The target was a protein from Micrococcaceae that contains an Activator of Hsp90 ATPase homologue 1/2-like C-terminal domain. The site of interest spanned strands, loops and a helical stretch, and mixed nonpolar side chains with polar and charged ones.

The target sequence, possibly a single domain of the protein, was: MGISVRDEESGLQFSRVFDAPPEVVFACLTQPEHLTHFWARLGASAPTDDIRIDPRPGGRFETLIINNESGATYATRSVFLEVQAPNSLVWHEKHTNMTVSITLAALPAGKTLFHLHQTNVPDIVRLPRNQAGFKTTLDKLADYLHHLTQGAQQ

The starting design was a minibinder of 65 residues: MSEEMRAKVEELRPKVEGVASYPPGAKGPLKDVNFTEEEIKAMLKMLQSMGVNITLEDLLAVINT

This is the structural model for those sequences.
Amino acid sequence: MGISVRDEESGLQFSRVFDAPPEVVFACLTQPEHLTHFWARLGASAPTDDIRIDPRPGGRFETLIINNESGATYATRSVFLEVQAPNSLVWHEKHTNMTVSITLAALPAGKTLFHLHQTNVPDIVRLPRNQAGFKTTLDKLADYLHHLTQGAQQ
Amino acid sequence: MSEEMRAKVEELRPKVEGVASYPPGAKGPLKDVNFTEEEIKAMLKMLQSMGVNITLEDLLAVINT
């Protein structure tokens, strides 16, 4: 299928091939108008107007996540540690005390090998439900990327 | 449930909502989610690490109402 997950003492790792080049995937990960289409598990939303993202070392990455059915909200608050466009993002999440590292490597035919590594992972994030939730975020990104590339070829 | 406990539940509810381990695509509210013992423990640990003054009894009252 599309997503590989490794759950080890060193952290959680997610790998996936996306059908878009690294520059496009990087833009989707760093711009509110793109993030709002996929950045939340299935059943939740991240409204564009509540996304603050400044992709540079020391820049903020903050969202408001809304449970679509209950209306409950929670805030995510992160700080970028490293930004190397279009291949690397690293941020520290204050709300989970995790560090997230993303690499985007070019593959033939305009594809990307996406790899995400979470370290200092709290027990709640390791729960199978929460891993499954993040997989749905990656599925939404894959669908969004497909939509973007199909629309651009018109 | 006492009035004191009811007030405490309503104070805690937004905080519990913020860490709840929902199934993907879940329909709220918390009482309609089947949380396992492991999920409840992880939720409690996370809330306490964030400085929330909450016991297991408090958490169970929130997720069951």

Nothing was measured in a laboratory; all structures and outcomes were computed. Each candidate was made by editing the parent, the best binder up to that point, and was compared with it.

The first candidate changed G to W at position 18 and A to R at position 42, and it ranked lower than the starting design. The edits added bulk to the binder's first helix and charge to its second. Neither design could be placed reliably on the target, so no contacts explained the difference.

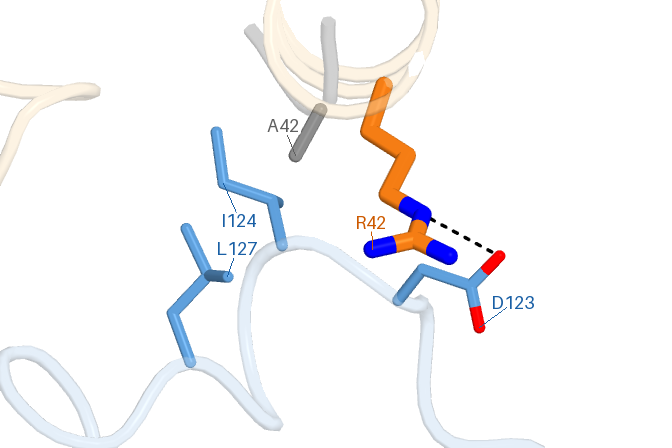
A to R at position 42 is shown with target D123, I124 and L127; close-ups have the old side chain in gray, the new one in orange and target residues in blue. In every panel, a dashed line is a polar contact in that particular model; some don't hold up in repeat predictions, and the text doesn't count them.

Changing E to D at position 17 brought a predicted loss. This shortened an acidic side chain in the first helix, and the binder's placement stayed uncertain.

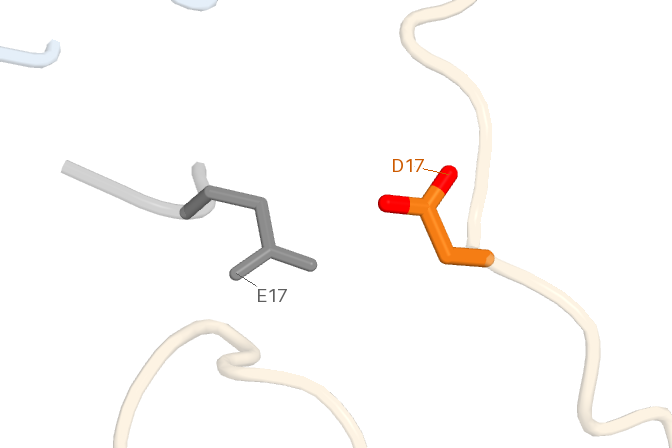
E to D at position 17, with the old binder overlaid on the new pose and no target residue near enough to draw.

With A to G at position 42, the modelled interaction got weaker. Glycine tends to destabilize helices, which may have mattered in the second helix, but there was no dependable pose to inspect.

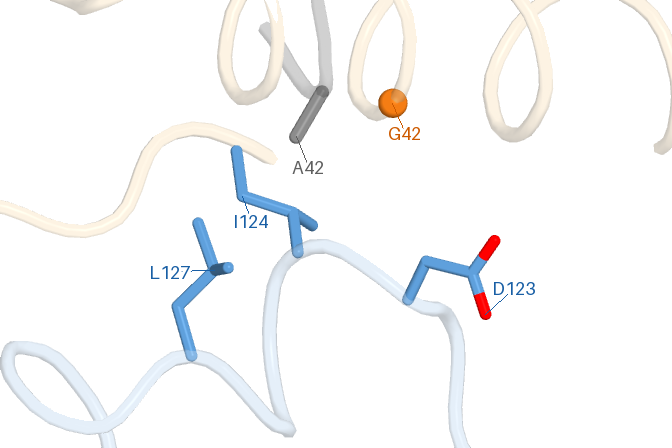
A to G at position 42, with target D123, I124 and L127.

The candidate with E to Y at position 39 ranked lower. An aromatic ring replaced an acid in the second helix, leaving the binding geometry unresolved.

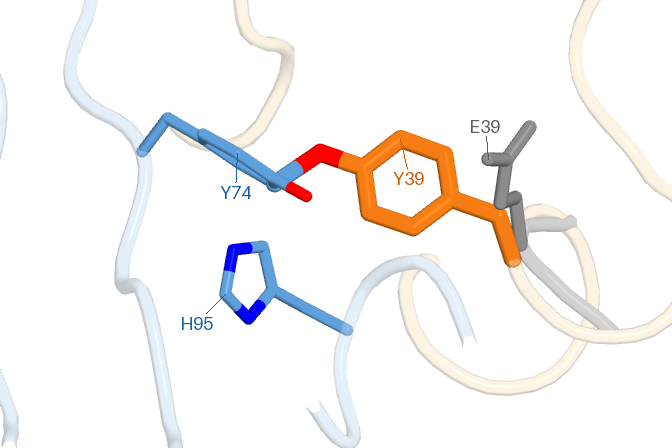
E to Y at position 39, with target Y74 and H95 and the old binder overlaid on the new pose.

Next door, E to M at position 38 gave a predicted loss. Again the binder had no settled position from which to infer a cause.

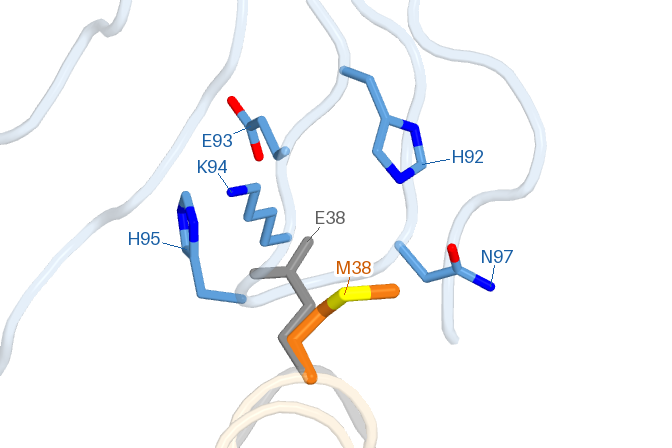
E to M at position 38, with target H92 through H95 and the old binder overlaid on the new pose.

Changing P to F at position 24 made the modelled interaction stronger. The binder now took up a defined pose, in which F24, at the end of its first helix, rested against target I124, L127 and R129. A phenyl ring plausibly suited those aliphatic side chains and the hydrocarbon stem of the arginine. This candidate became the parent.

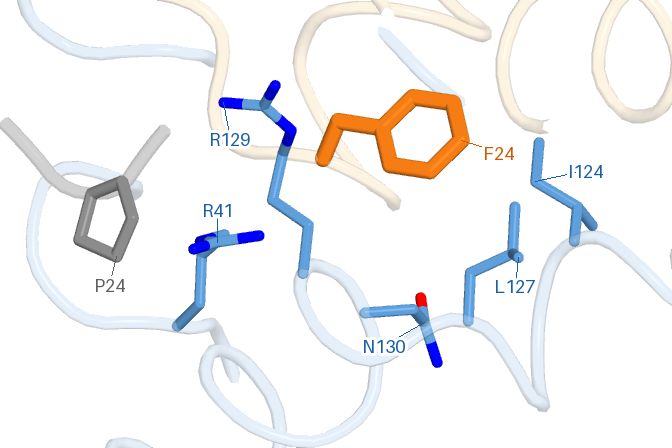
P to F at position 24, with target I124, L127 and R129 and the old binder overlaid on the new pose.

Two loop edits, K to S at position 27 and N to K at position 34, together produced a predicted gain. Binder K27 had leaned on target E69, and serine kept that contact while adding a hydrogen bond. Binder N34 had only grazed target R129, whereas K34 made a backbone hydrogen bond to it. Elsewhere, binder S21 gained a hydrogen bond to target N67, and binder Y22 and P23 reached target T76 and N130 respectively, although binder M46 left target P122. The added hydrogen bonds probably helped, but neither edit could be credited alone. Both were carried forward.

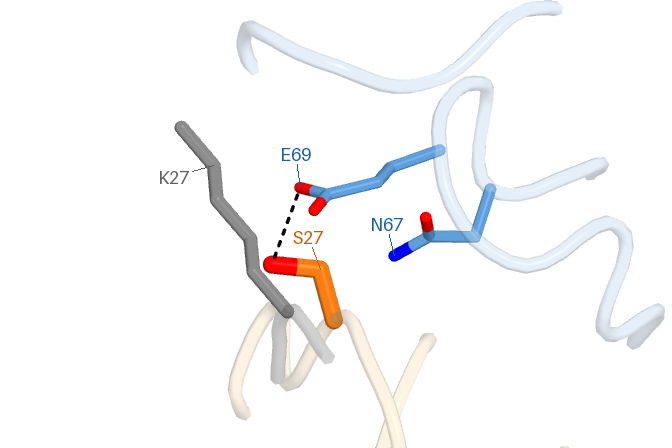
K to S at position 27, with target N67 and E69.

The edit of M to I at position 46 ranked lower. In the second helix, methionine had lain against target T96 and I124; isoleucine met target Y74 and H95 instead, and the binder shifted. New contacts formed, including a hydrogen bond from binder S49 to target H95, but binder P23 lost its hold on target R41 and I124. The branched isoleucine may have been unable to fit where flexible methionine had.

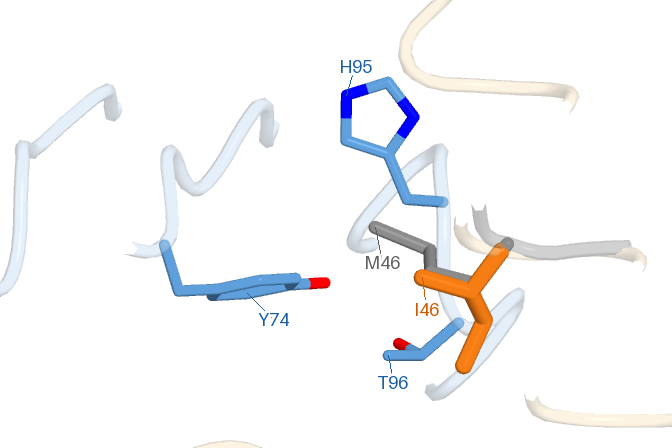
M to I at position 46, with target Y74, H95 and T96 and the old binder overlaid on the new pose.

Changing F to D at position 35 caused a large predicted loss. This loop phenylalanine had only brushed target R129, yet the candidate could no longer be placed reliably. So slight a contact did not explain the result; the ring may have supported the binder's own fold.

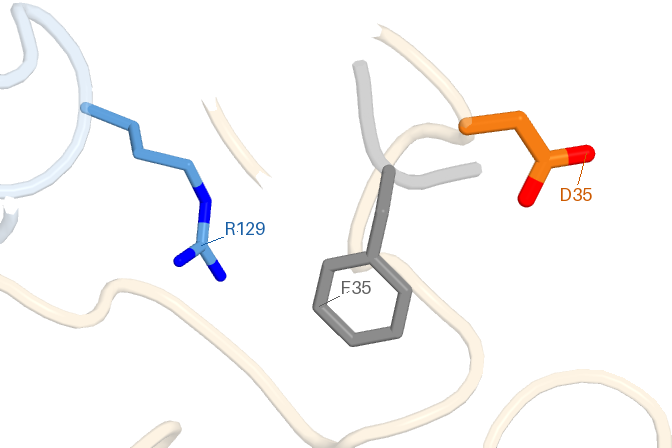
F to D at position 35, with target R129.

With F to Y at position 24, the modelled interaction weakened. The ring left target I124, L127 and R129 for N130, G133 and F134, and the residue formed backbone hydrogen bonds with target R41 and N130. Meanwhile, binder P23 lost its contacts with target R41 and I124. The added hydroxyl was perhaps unwelcome on the original, largely nonpolar patch.

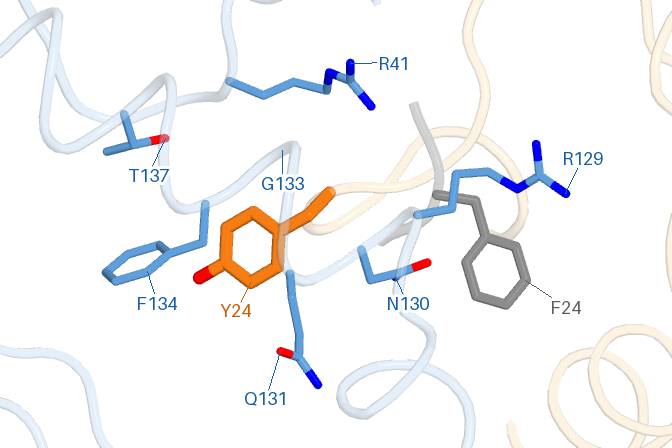
F to Y at position 24, with target R41, N130, G133 and F134 and the old binder overlaid on the new pose.

A candidate combining S to F at position 21 with D to E at position 32 ranked lower. In the first helix, phenylalanine touched target A44, I66 and N67 but gave up the serine's hydrogen bond to N67. Backbone hydrogen bonds from binder P23 to target R41 and from binder A26 to target N67 also disappeared, suggesting that extra packing was poor compensation. Binder position 32, in the loop, made no lasting target contact in either form.

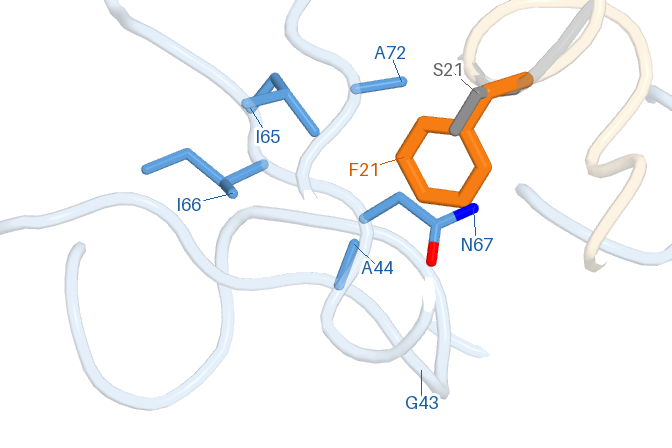
S to F at position 21, with target A44, I66 and N67.

Pairing F to W at position 24 with A to L at position 42 made the modelled interaction much weaker. In the parent, both residues had touched target I124, with binder A42 also meeting target D123. The candidate had no trustworthy pose. Enlarging both may have crowded this patch, though their effects could not be separated.

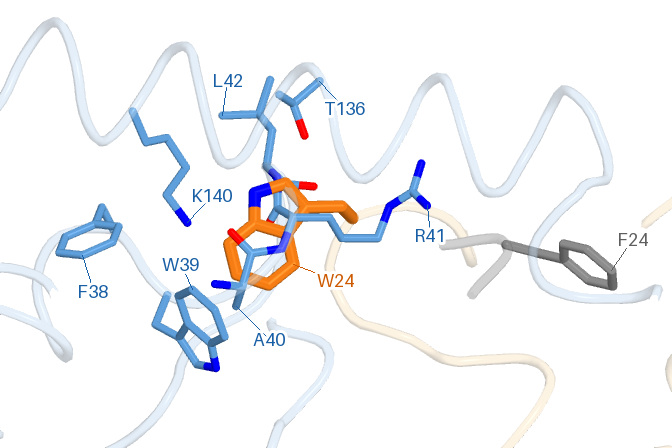
F to W at position 24, overlaid on the parent's pose, with target F38 through L42, T136 and K140.

Reversing a charge, E to K at position 39, ranked far lower. Binder E39 had formed a salt bridge with target R129 and lain against target L127; with lysine, the pose became uncertain. Repulsion from the arginine was a likely contributor. Tyrosine had also done worse here in the starting design, consistent with a preference for the acid.

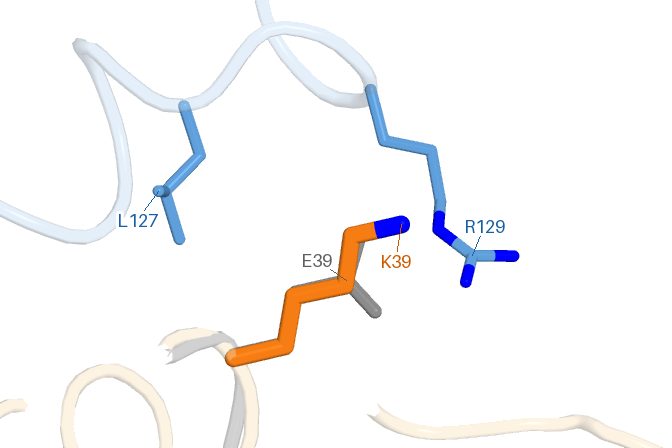
E to K at position 39, overlaid on the parent's pose, with target L127 and R129.

Together, Y to V at position 22 and G to W at position 25 gave a predicted loss. Valine kept the tyrosine's contacts with target I65 and Y74 but fell short of T76. In the loop, tryptophan settled against target R41, which glycine had hardly touched. Binder S27 lost target E69, though binder G28 gained a backbone hydrogen bond to it. Either the smaller side chain or the rearranged loop could have been responsible.

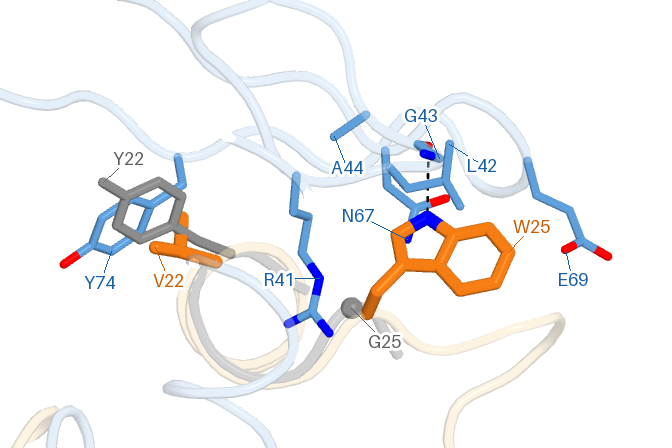
Y to V at position 22 and G to W at position 25, with target R41, N67, E69 and Y74.

The edit of V to T at position 33 weakened the modelled interaction. Both versions of this loop residue merely skimmed target R129, so the contacts offered no explanation.

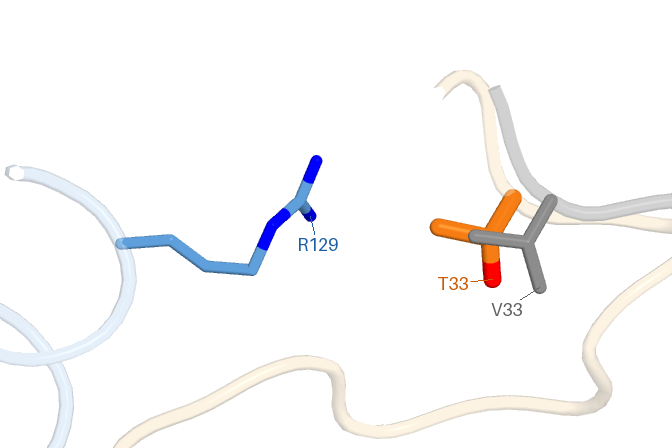
V to T at position 33, with target R129.

Made alone, S to F at position 21 ranked far lower. The ring still touched target N67, but hydrogen bonds from binder S21 and A26 to target N67, and from binder S27 to target E69, were gone. The small polar serine appeared to support this whole network. The milder loss seen earlier suggested that binder E32 had cushioned the edit, for reasons the contacts did not reveal.

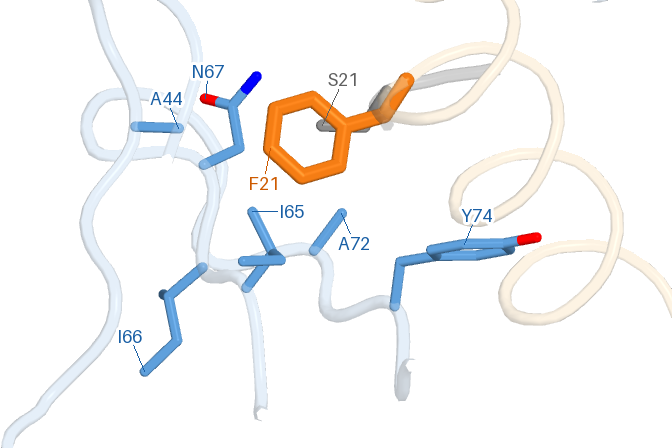
S to F at position 21, with target A44, I65, I66, N67, A72 and Y74.

Changing P to F at position 23 produced a large predicted gain. This first-helix proline had touched target I124 and N130 and made a backbone hydrogen bond to target R41. Phenylalanine kept that bond, added a backbone hydrogen bond to target N130, and nestled among target Y74, T96, I124 and V125. Binder Y22 also gained a backbone hydrogen bond to target R41. The ring probably filled a hydrophobic hollow that proline could not span, and removing proline may have freed the backbone. This candidate became the parent.

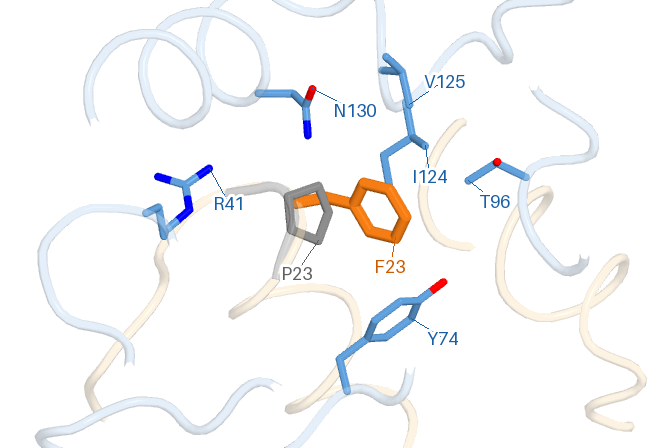
P to F at position 23, with target R41, Y74, T96, I124, V125 and N130.

A candidate with G to M at position 18 and V to W at position 19, both in the first helix, ranked lower. Methionine lay against target T73 and Y74, which glycine had scarcely reached, but tryptophan abandoned the valine's contact with target Y74 and only grazed H95. Binder F23 also lost target Y74, while binder Y22 traded target I65 for H95. The added bulk seemed to disturb the neighbouring aromatic residues.

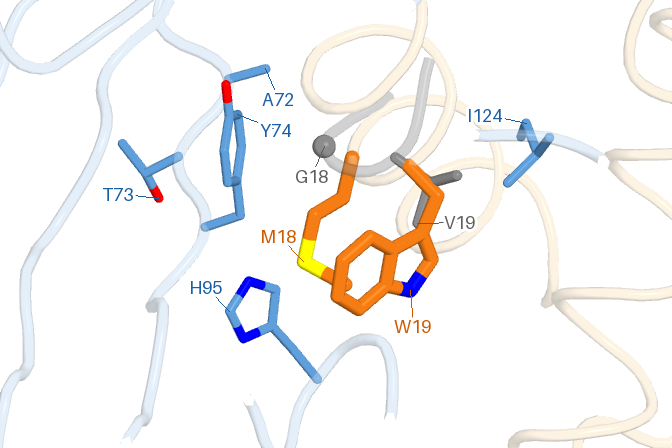
G to M at position 18 and V to W at position 19, with target A72, T73, Y74 and H95.

On its own, V to W at position 19 made the modelled interaction much weaker. Tryptophan stayed against target Y74, but binder M46 lost target H95 and T96. In both candidates carrying it, the large ring apparently disrupted packing elsewhere, and binder M18 seemed to have offset part of the cost.

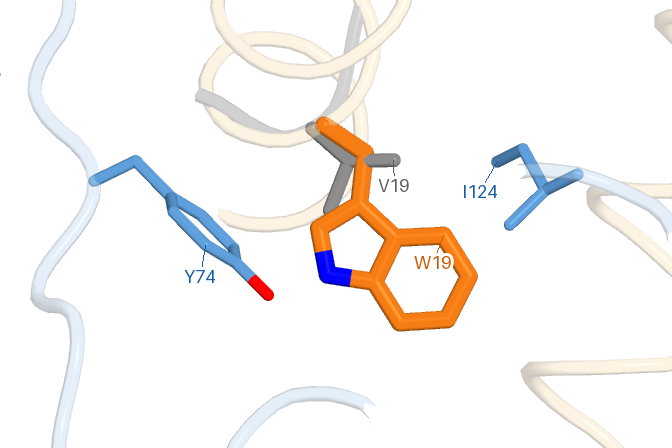
V to W at position 19, with target Y74 and I124.

The best design thus carried P to F at positions 23 and 24, K to S at position 27 and N to K at position 34. It ranked far higher than the start and had a confidently predicted interface.

Its sequence was: MSEEMRAKVEELRPKVEGVASYFFGASGPLKDVKFTEEEIKAMLKMLQSMGVNITLEDLLAVINT

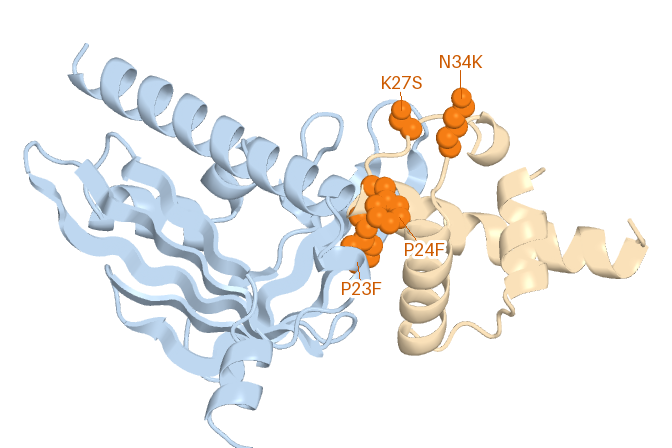
The whole final complex, with the target pale blue, the binder pale orange and side chains that differ from the start as orange spheres.

Against this target, the predictions favored an aromatic centre: binder F23 among target Y74, T96, I124 and V125, and binder F24 against target I124, L127 and R129. Around it, they favored a compact V19 on target Y74 and a flexible M46 on target H95, T96 and I124. Binder Y22, A42 and M50 completed the packing, although their roles in this pose were not isolated.

Among polar contacts, the predictions favored small hydrogen-bonding side chains at binder positions 21 and 27, facing target N67 and E69, and an acid at position 39, facing target R129. Binder K34, introduced together with S27, made a backbone hydrogen bond to that arginine, and the unedited K45 paired with target D123. The predictions disfavored large rings at binder positions 19 and 21, tyrosine at 24, threonine at 33, aspartate at 35, isoleucine at 46 and a positive charge at 39.